Designing a minibinder against an archaeal asparaginase/glutaminase domain protein

A lone tryptophan, the only one in the target sequence, sits on a helix at the binding site. The target is the asparaginase/glutaminase C-terminal domain-containing protein of a Thermoplasmatales archaeon, and the binder has 75 residues and three helices.

Target: MCEDVALVYFYPGMRADDIPEKKGIVIMGTGLGHVSKNLLSRLKELIENGSTVVMTSQCLYGRVNLNVYSTGRELLKIGVIPAEDMLPEVAYVKLMWVLAHAKDREEIKKLMLTNIAGEIGDRTLY

Starting binder: MSEYERELRRQLRKSLAGMDPEEFPEFMRRVARYFRRNRGILRSEEKLRALKEILKEVEEEMRRKKKKKRKRKRR

This is the structural model for those sequences.
Amino acid sequence: MCEDVALVYFYPGMRADDIPEKKGIVIMGTGLGHVSKNLLSRLKELIENGSTVVMTSQCLYGRVNLNVYSTGRELLKIGVIPAEDMLPEVAYVKLMWVLAHAKDREEIKKLMLTNIAGEIGDRTLY
Amino acid sequence: MSEYERELRRQLRKSLAGMDPEEFPEFMRRVARYFRRNRGILRSEEKLRALKEILKEVEEEMRRKKKKKRKRKRR
Repeated sequence: MCEDVALVYFYPGMRADDIPEKKGIVIMGTGLGHVSKNLLSRLKELIENGSTVVMTSQCLYGRVNLNVYSTGRELLKIGVIPAEDMLPEVAYVKLMWVLAHAKDREEIKKLMLTNIAGEIGDRTLY
Repeated sequence: MSEYERELRRQLRKSLAGMDPEEFPEFMRRVARYFRRNRGILRSEEKLRALKEILKEVEEEMRRKKKKKRKRKRR
């Protein structure tokens, strides 16, 4: 298990330095998984330095969708992993395990987005 | 680190320290089910109150399964 993971609650006014450098970072964003635009550079720096960043939602029944707004598309572009409807605590636990077992960044993303035991809800057909 | 994260981490570390990798899918199922059922609880202390007991149950079940695998026939 990799314990070098942080659970970060986003709030308006959060500063770049409030997001710690860890191997794994689970962000609890607002709505569909958003953070203020001023945090993009910090998250990009962390990912470039080897961190895995996973976006979750503060909403009780939220599902992350980063494709809706330009800031969300920028988050995807820099490598933030959208956790779908995984609850923040669940994504936190899963990331600790994934970081200990995945061999590289691509496998980390694949494992985080693979439903292992019902932590990710099924998608409805469009 | 918030007090919620500190307590959550403390409870999880105990369970994960002795867990075989093959046990993780069932562990994840129980943890995901717990937080889904309790997602409406706003107070952090209340939300984590029963988590310790669920983790203890999971550890007990894993020990019982290991004992059954090593059990010899009665004489």

All structures and all effects of substitutions here come from computer prediction, not measurement. Each mutant is built on the best design so far and compared with it, and only gains are carried forward. Substituted residues belong to the binder, and the partners they touch belong to the target.

1. Problem: Arg9 in helix 1 hydrogen-bonds to target Tyr92 and the backbone of Glu3 and Val5, while loop residue Arg39 rests on Tyr61. What do R9I and R39L do? Solution: They give a predicted loss. The binder shifts, Ile9 only grazes Tyr92 and Met96, and Leu39 meets Leu60, Tyr61 and Leu87. Isoleucine cannot replace arginine's hydrogen bonds, which may be the cost.

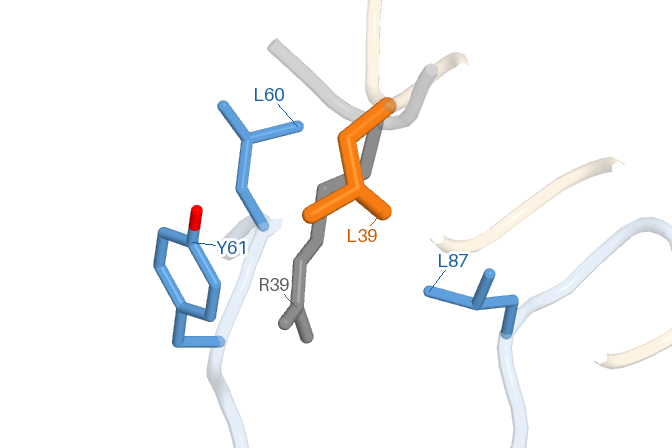
R39L, with the old side chain gray, the new one orange, and target Leu60, Tyr61 and Leu87 blue. The close-ups each come from a single predicted structure, whose polar contacts are dashed; the text counts only contacts that most of the models share.

2. Problem: R9K keeps the charge of the hydrogen-bonding Arg9, and I41G changes a loop residue with no steady partner. What follows? Solution: The mutant is far less likely to bind, by the model, and cannot be placed reliably. Lysine may miss arginine's bonding geometry, or glycine may loosen the loop.

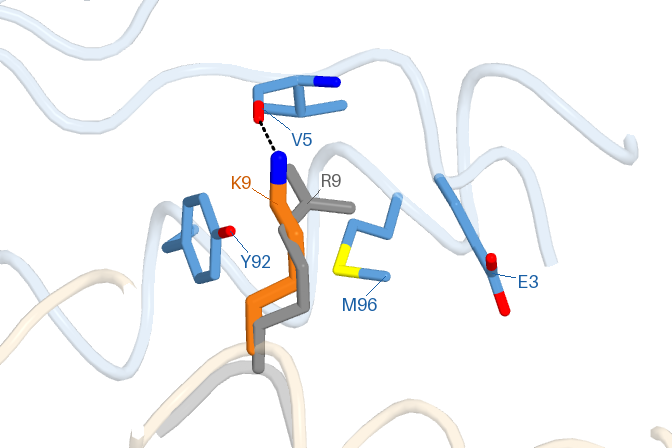
R9K with target Glu3, Val5, Tyr92 and Met96.

3. Problem: R39L again replaces the arginine on target Tyr61, now with R72H, which lacks a steady contact in helix 3. How does this pair fare? Solution: It brings a predicted gain, and both are kept. Leu39 lies against Leu60 and Leu87, while His72 finds no partner. Leucine probably suits this nonpolar patch, which casts suspicion on R9I in mutant 1.

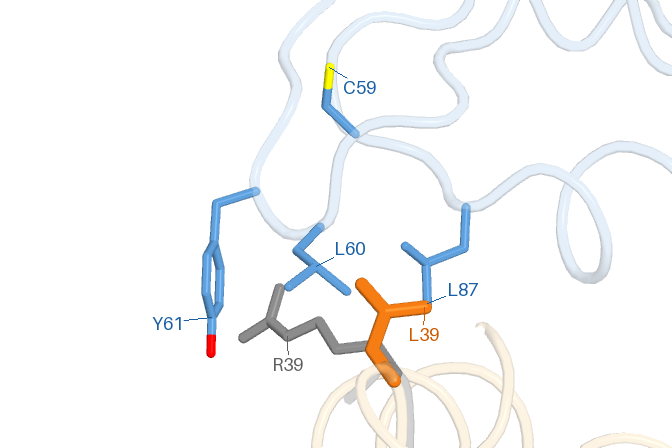
R39L with target Cys59, Leu60, Tyr61 and Leu87.

4. Problem: Phe27 in helix 2 brushes target Val93, and Ser44 in helix 3 has no lasting contact. What of F27A with S44M? Solution: The predicted loss is large, with no dependable binding pose. Such sparse contacts do not explain it, though the ring might support the binder's own fold.

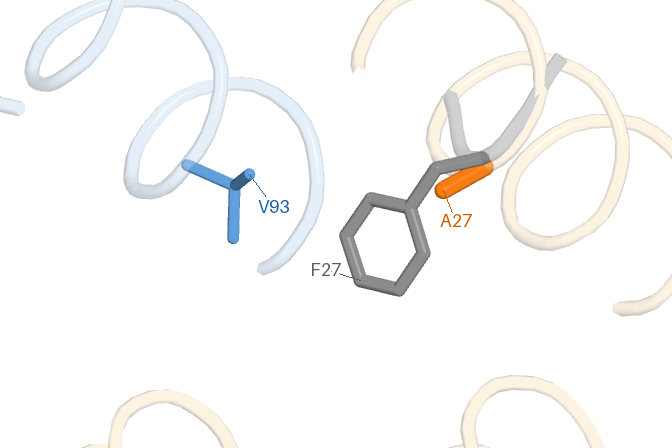
F27A beside target Val93.

5. Problem: Met28 in helix 2 lies among target Val90, Lys94, Ile116, Ala117 and Glu119, while Leu51 in helix 3 has no steady partner. What do M28L and L51F change? Solution: By the model, binding becomes much less likely. Leu28 retains only Lys94 and Glu119, and Phe51 gains nothing. Either leucine's shorter reach or phenylalanine's bulk could be responsible.

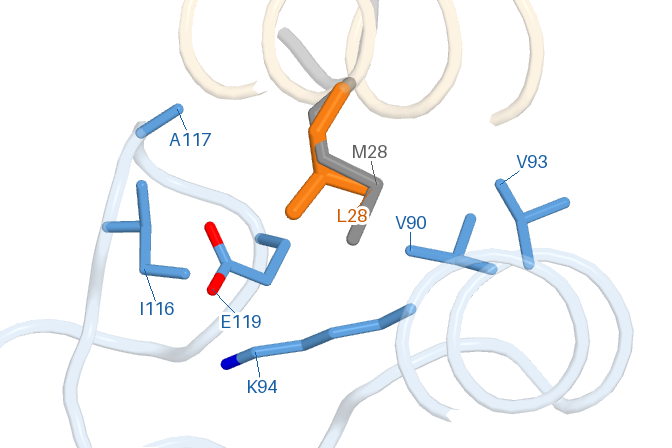
M28L with target Val90, Val93, Lys94, Ile116, Ala117 and Glu119.

6. Problem: Pro25 in helix 2 skims target Ile116 and Ala117. What if P25A accompanies L51F? Solution: A large predicted loss results. Ala25 keeps the same light contacts, while Phe51 reaches target Glu89 and binder Phe35 leaves it. Shared by two losses, L51F is the likelier cause, perhaps through crowding.

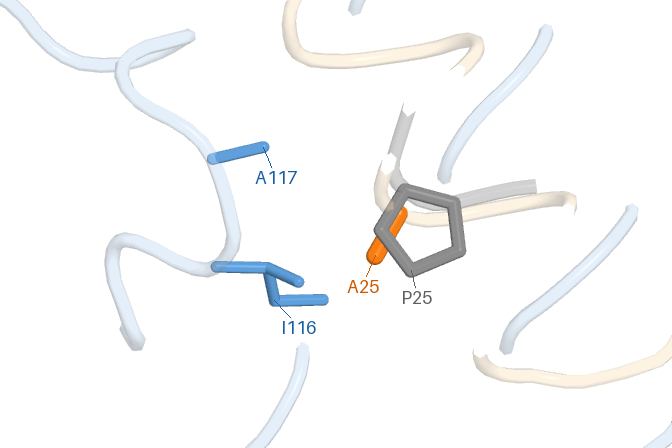
P25A beside target Ile116 and Ala117.

7. Problem: Tyr4 in helix 1 leans on target Glu89 and hydrogen-bonds to it. What happens when Y4I joins P25A, near Ile116 and Ala117? Solution: The mutant is more likely to bind, by the model, and becomes the best design so far. Ile4 has no steady contact, and Ala25 behaves as proline did. The binder shifts, its Glu5 leaving target Leu7 and its Arg9 forming a salt bridge with target Asp4, though close to the like-charged Lys22. Releasing the tyrosine may allow a better overall fit.

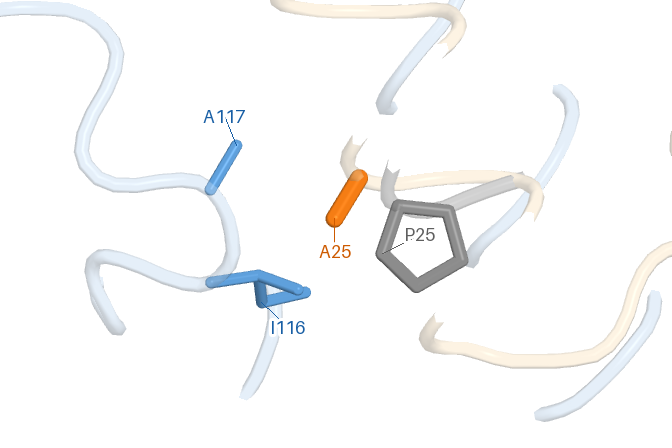
P25A with target Ile116 and Ala117.

8. Problem: Leu16 in helix 1 touches target Val93 and Met96, and Pro21 in helix 2 touches Trp97. What comes of L16F and P21V? Solution: The prediction is about unchanged, so neither is kept. Phe16 adds Trp97 and a backbone hydrogen bond to His101, and Val21 adds Ile116. Binder Ala17 loses its own bond to His101, so the changes may cancel.

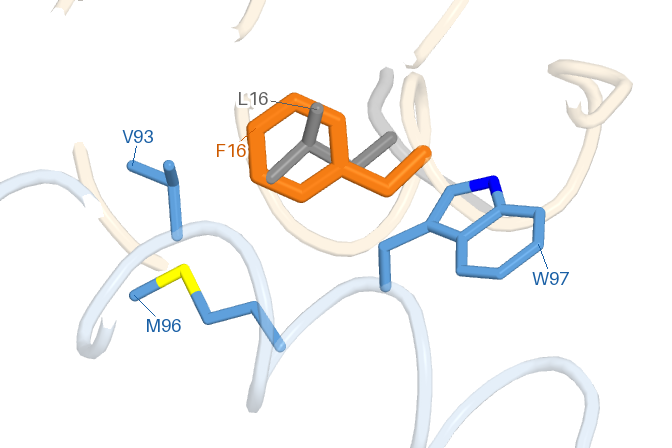
L16F with target Val93, Met96 and Trp97.

9. Problem: Pro21 sits on target Trp97, and Leu39 now touches only Leu60. How do P21L and L39F fare? Solution: They give a predicted gain, and both are carried forward. Leu21 spans Trp97 and Ile116, while Phe39 covers Gln58, Cys59, Leu60 and Leu87. The larger side chains probably bury more nonpolar surface, though their contributions cannot be separated.

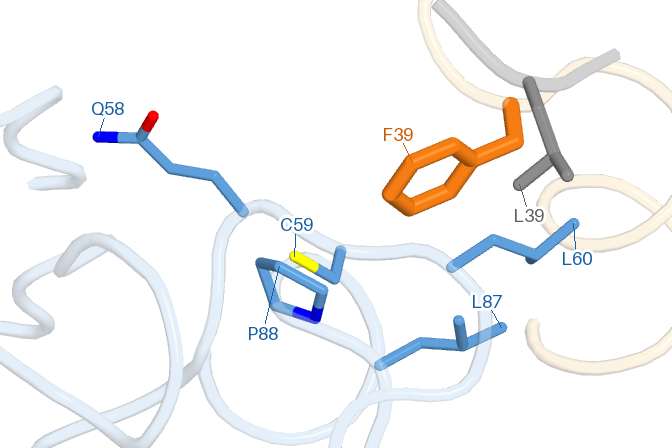
L39F with target Gln58, Cys59, Leu60, Leu87 and Pro88.

10. Problem: In helix 2, Phe27 now presses on target Val93 and Phe35 on Glu89. What is the effect of F27R with F35L? Solution: The model finds binding far less likely and gives no trustworthy placement. A charge beside valine is plausibly costly, and leucine may also fill the space at 35 poorly.

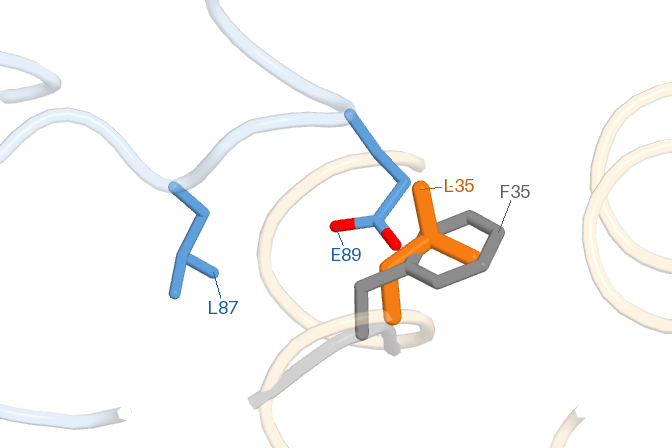
F35L, with the mutant overlaid on the earlier design's pose, near target Leu87 and Glu89.

11. Problem: Phe24 in helix 2 contacts target Val93, Lys94 and Trp97, and Met28 reaches from Val90 and Lys94 to the Ile116 loop. What do F24V and M28L do? Solution: There is little predicted change, and neither is adopted. Val24 keeps Trp97, Leu28 keeps Lys94 and Ile116, and binder Val31 picks up Val93, perhaps compensating. This tolerance points further toward L51F in mutant 5.

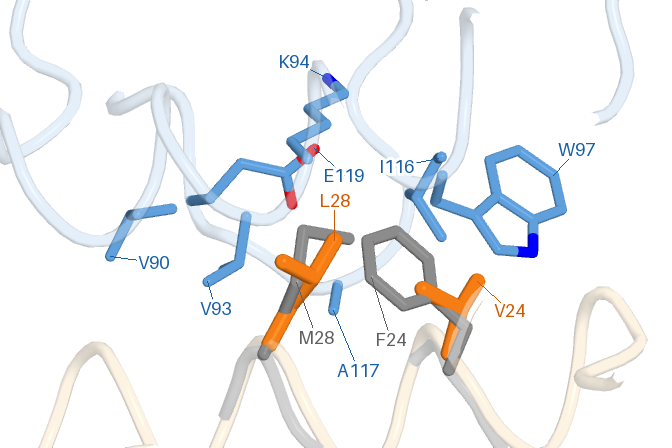
M28L and F24V with target Val90, Val93, Lys94, Trp97, Ile116, Ala117 and Glu119.

12. Problem: Leu16 lies on target Val93 and Met96, and Phe35 on Glu89. What about L16Y with F35M? Solution: The result is a large predicted loss. Tyr16 adds Trp97 and Met35 keeps Glu89, but binder Arg9 loses its salt bridge and binder Ala17 its bond to His101. Since a ring at 16 is tolerated in mutant 8, the added hydroxyl or the missing ring at 35 may be to blame.

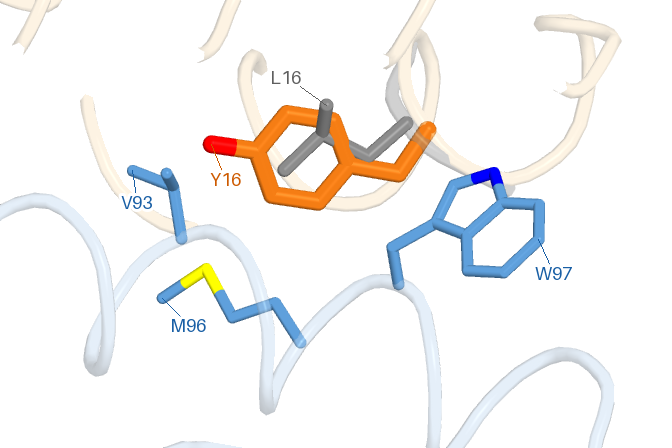
L16Y with target Val93, Met96 and Trp97.

13. Problem: Ala25 grazes target Ile116 and Ala117, while Val31, also in helix 2, meets Glu89 and Val90. What follows from A25D and V31A? Solution: The mutant is less likely to bind, by the model. Asp25 presses against Ile116 and Ala117, and Ala31 hardly reaches Val90. Both a charge against nonpolar groups and thinner packing could hurt.

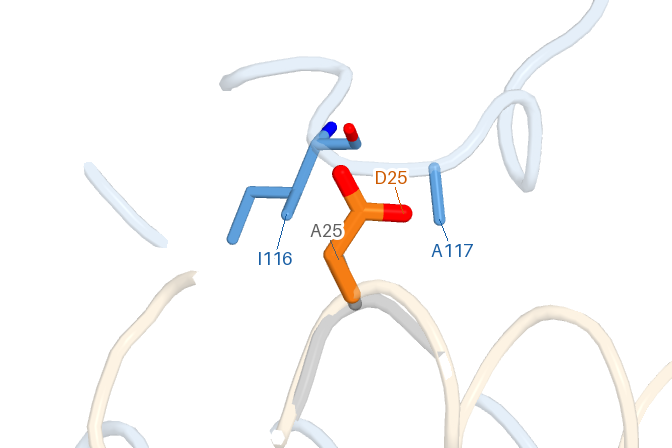
A25D beside target Ile116 and Ala117.

14. Problem: Loop residue Met19 makes backbone hydrogen bonds to target Trp97 and His101, and Leu48 in helix 3 rests on Tyr92. How do M19R and L48M compare? Solution: They cause a large predicted loss. Arg19 keeps the bond to Trp97 but loses His101, and Met48 stays on Tyr92. A disturbed loop may contribute, although the contact changes look modest for such a drop.

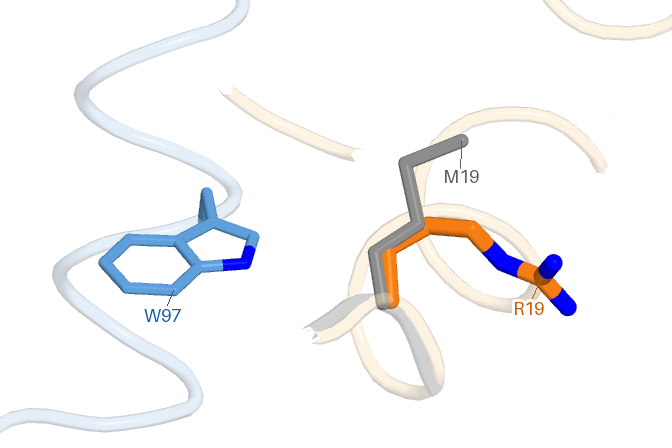
M19R beside target Trp97.

15. Problem: Phe24 touches target Val93, Lys94 and Trp97, and Leu51 now touches Tyr92 and Val93. What does F24V do with L51Y? Solution: By the model, this mutant is much less likely to bind, and its pose is uncertain. F24V is tolerated in mutant 11, so a ring at 51 is again the suspect.

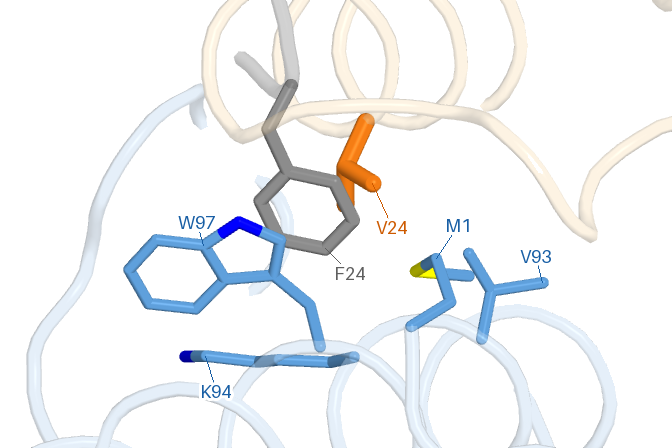
F24V with target Met1, Val93, Lys94 and Trp97.

16. Problem: Leu16 and Phe24 together cover target Val93, Lys94, Met96 and Trp97. What happens with L16A and F24G? Solution: A predicted loss follows. Ala16 keeps only Met96, Gly24 just skims Trp97, and binder Met28 slips off Val90, Ala117 and Glu119. Too little side chain probably remains to cover the target helix, and glycine may weaken the binder's helix 2.

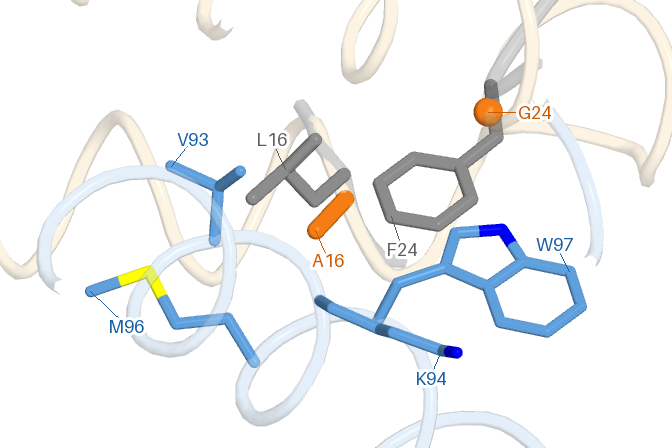
L16A and F24G with target Val93, Lys94, Met96 and Trp97.

17. Problem: In helix 2, Arg29 touches target Ala117 and Arg36 touches Leu87. What do R29Y and R36W bring? Solution: Binding is less likely, by the model. Both rings meet Tyr126, and Trp36 also reaches Leu60 and Tyr61, but the old partners are lost and binder Met28 leaves Ala117. The new contacts apparently do not repay the displaced ones.

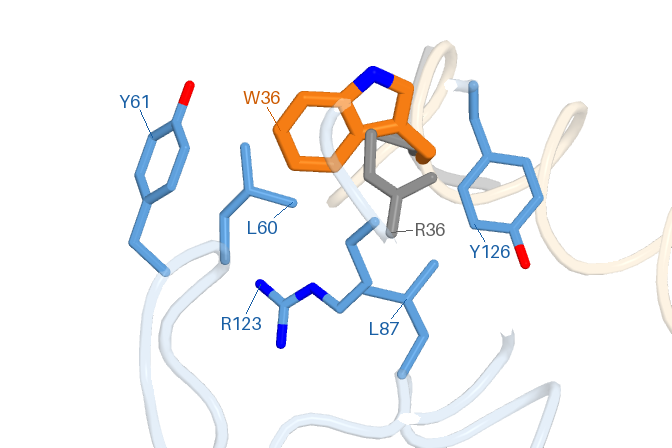
R36W with target Leu60, Tyr61, Leu87, Arg123 and Tyr126.

18. Problem: Leu12 in helix 1 brushes target Met96, and Arg36 lies on Leu87. What of L12V with R36F? Solution: The prediction stays about level, and neither is kept. Val12 still brushes Met96, while Phe36 trades Leu87 for Leu60 and Tyr61, seemingly an even exchange.

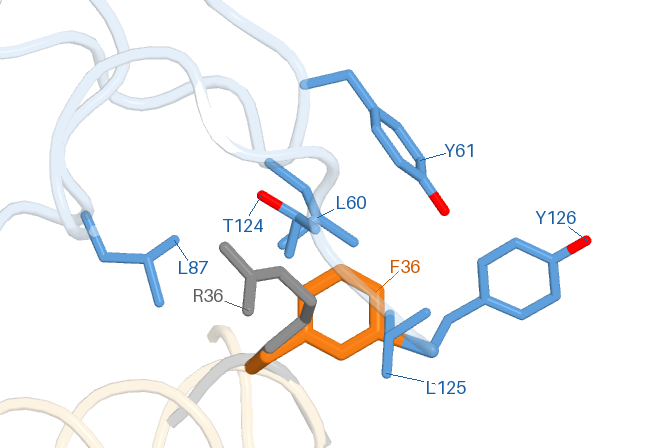
R36F with target Leu60, Tyr61, Leu87, Thr124, Leu125 and Tyr126.

The best design overall is mutant 9, which differs from the start by Y4I, P21L, P25A, R39F and R72H. It represents a large predicted gain, with a confidently modelled interface.

Final binder: MSEIERELRRQLRKSLAGMDLEEFAEFMRRVARYFRRNFGILRSEEKLRALKEILKEVEEEMRRKKKKKRKHKRR

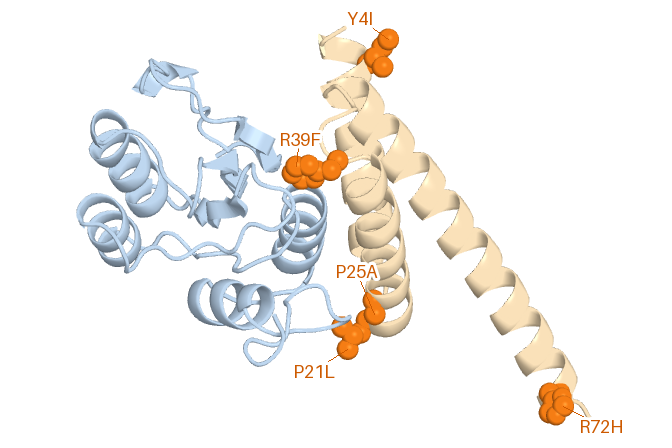
The final complex, with the target pale blue, the binder pale orange and the side chains that differ from the start as orange spheres.

The predictions favor a nonpolar binder face over the target helix from Glu89 to Trp97, supplied by Leu16, Leu21, Phe24, Phe27, Met28, Val31, Phe35, Leu48 and Leu51. They also favor a large hydrophobic residue at binder position 39, against target Leu60 and Leu87. Polar contacts complete the interface: binder Arg9 and Arg13 pair with target Asp4, binder Lys47 pairs with target Glu89, and the binder backbone at 17 and 19 bonds to target His101.

Because substitutions come in pairs, advice on single positions remains an inference. Smaller aliphatic residues at 24 and 28 appear tolerable, but the predictions favor keeping Arg9, Met19 and the rings at 27 and 35. They disfavor an aromatic residue at 51, stripping 16 and 24 together, and combining an acid at 25 with alanine at 31.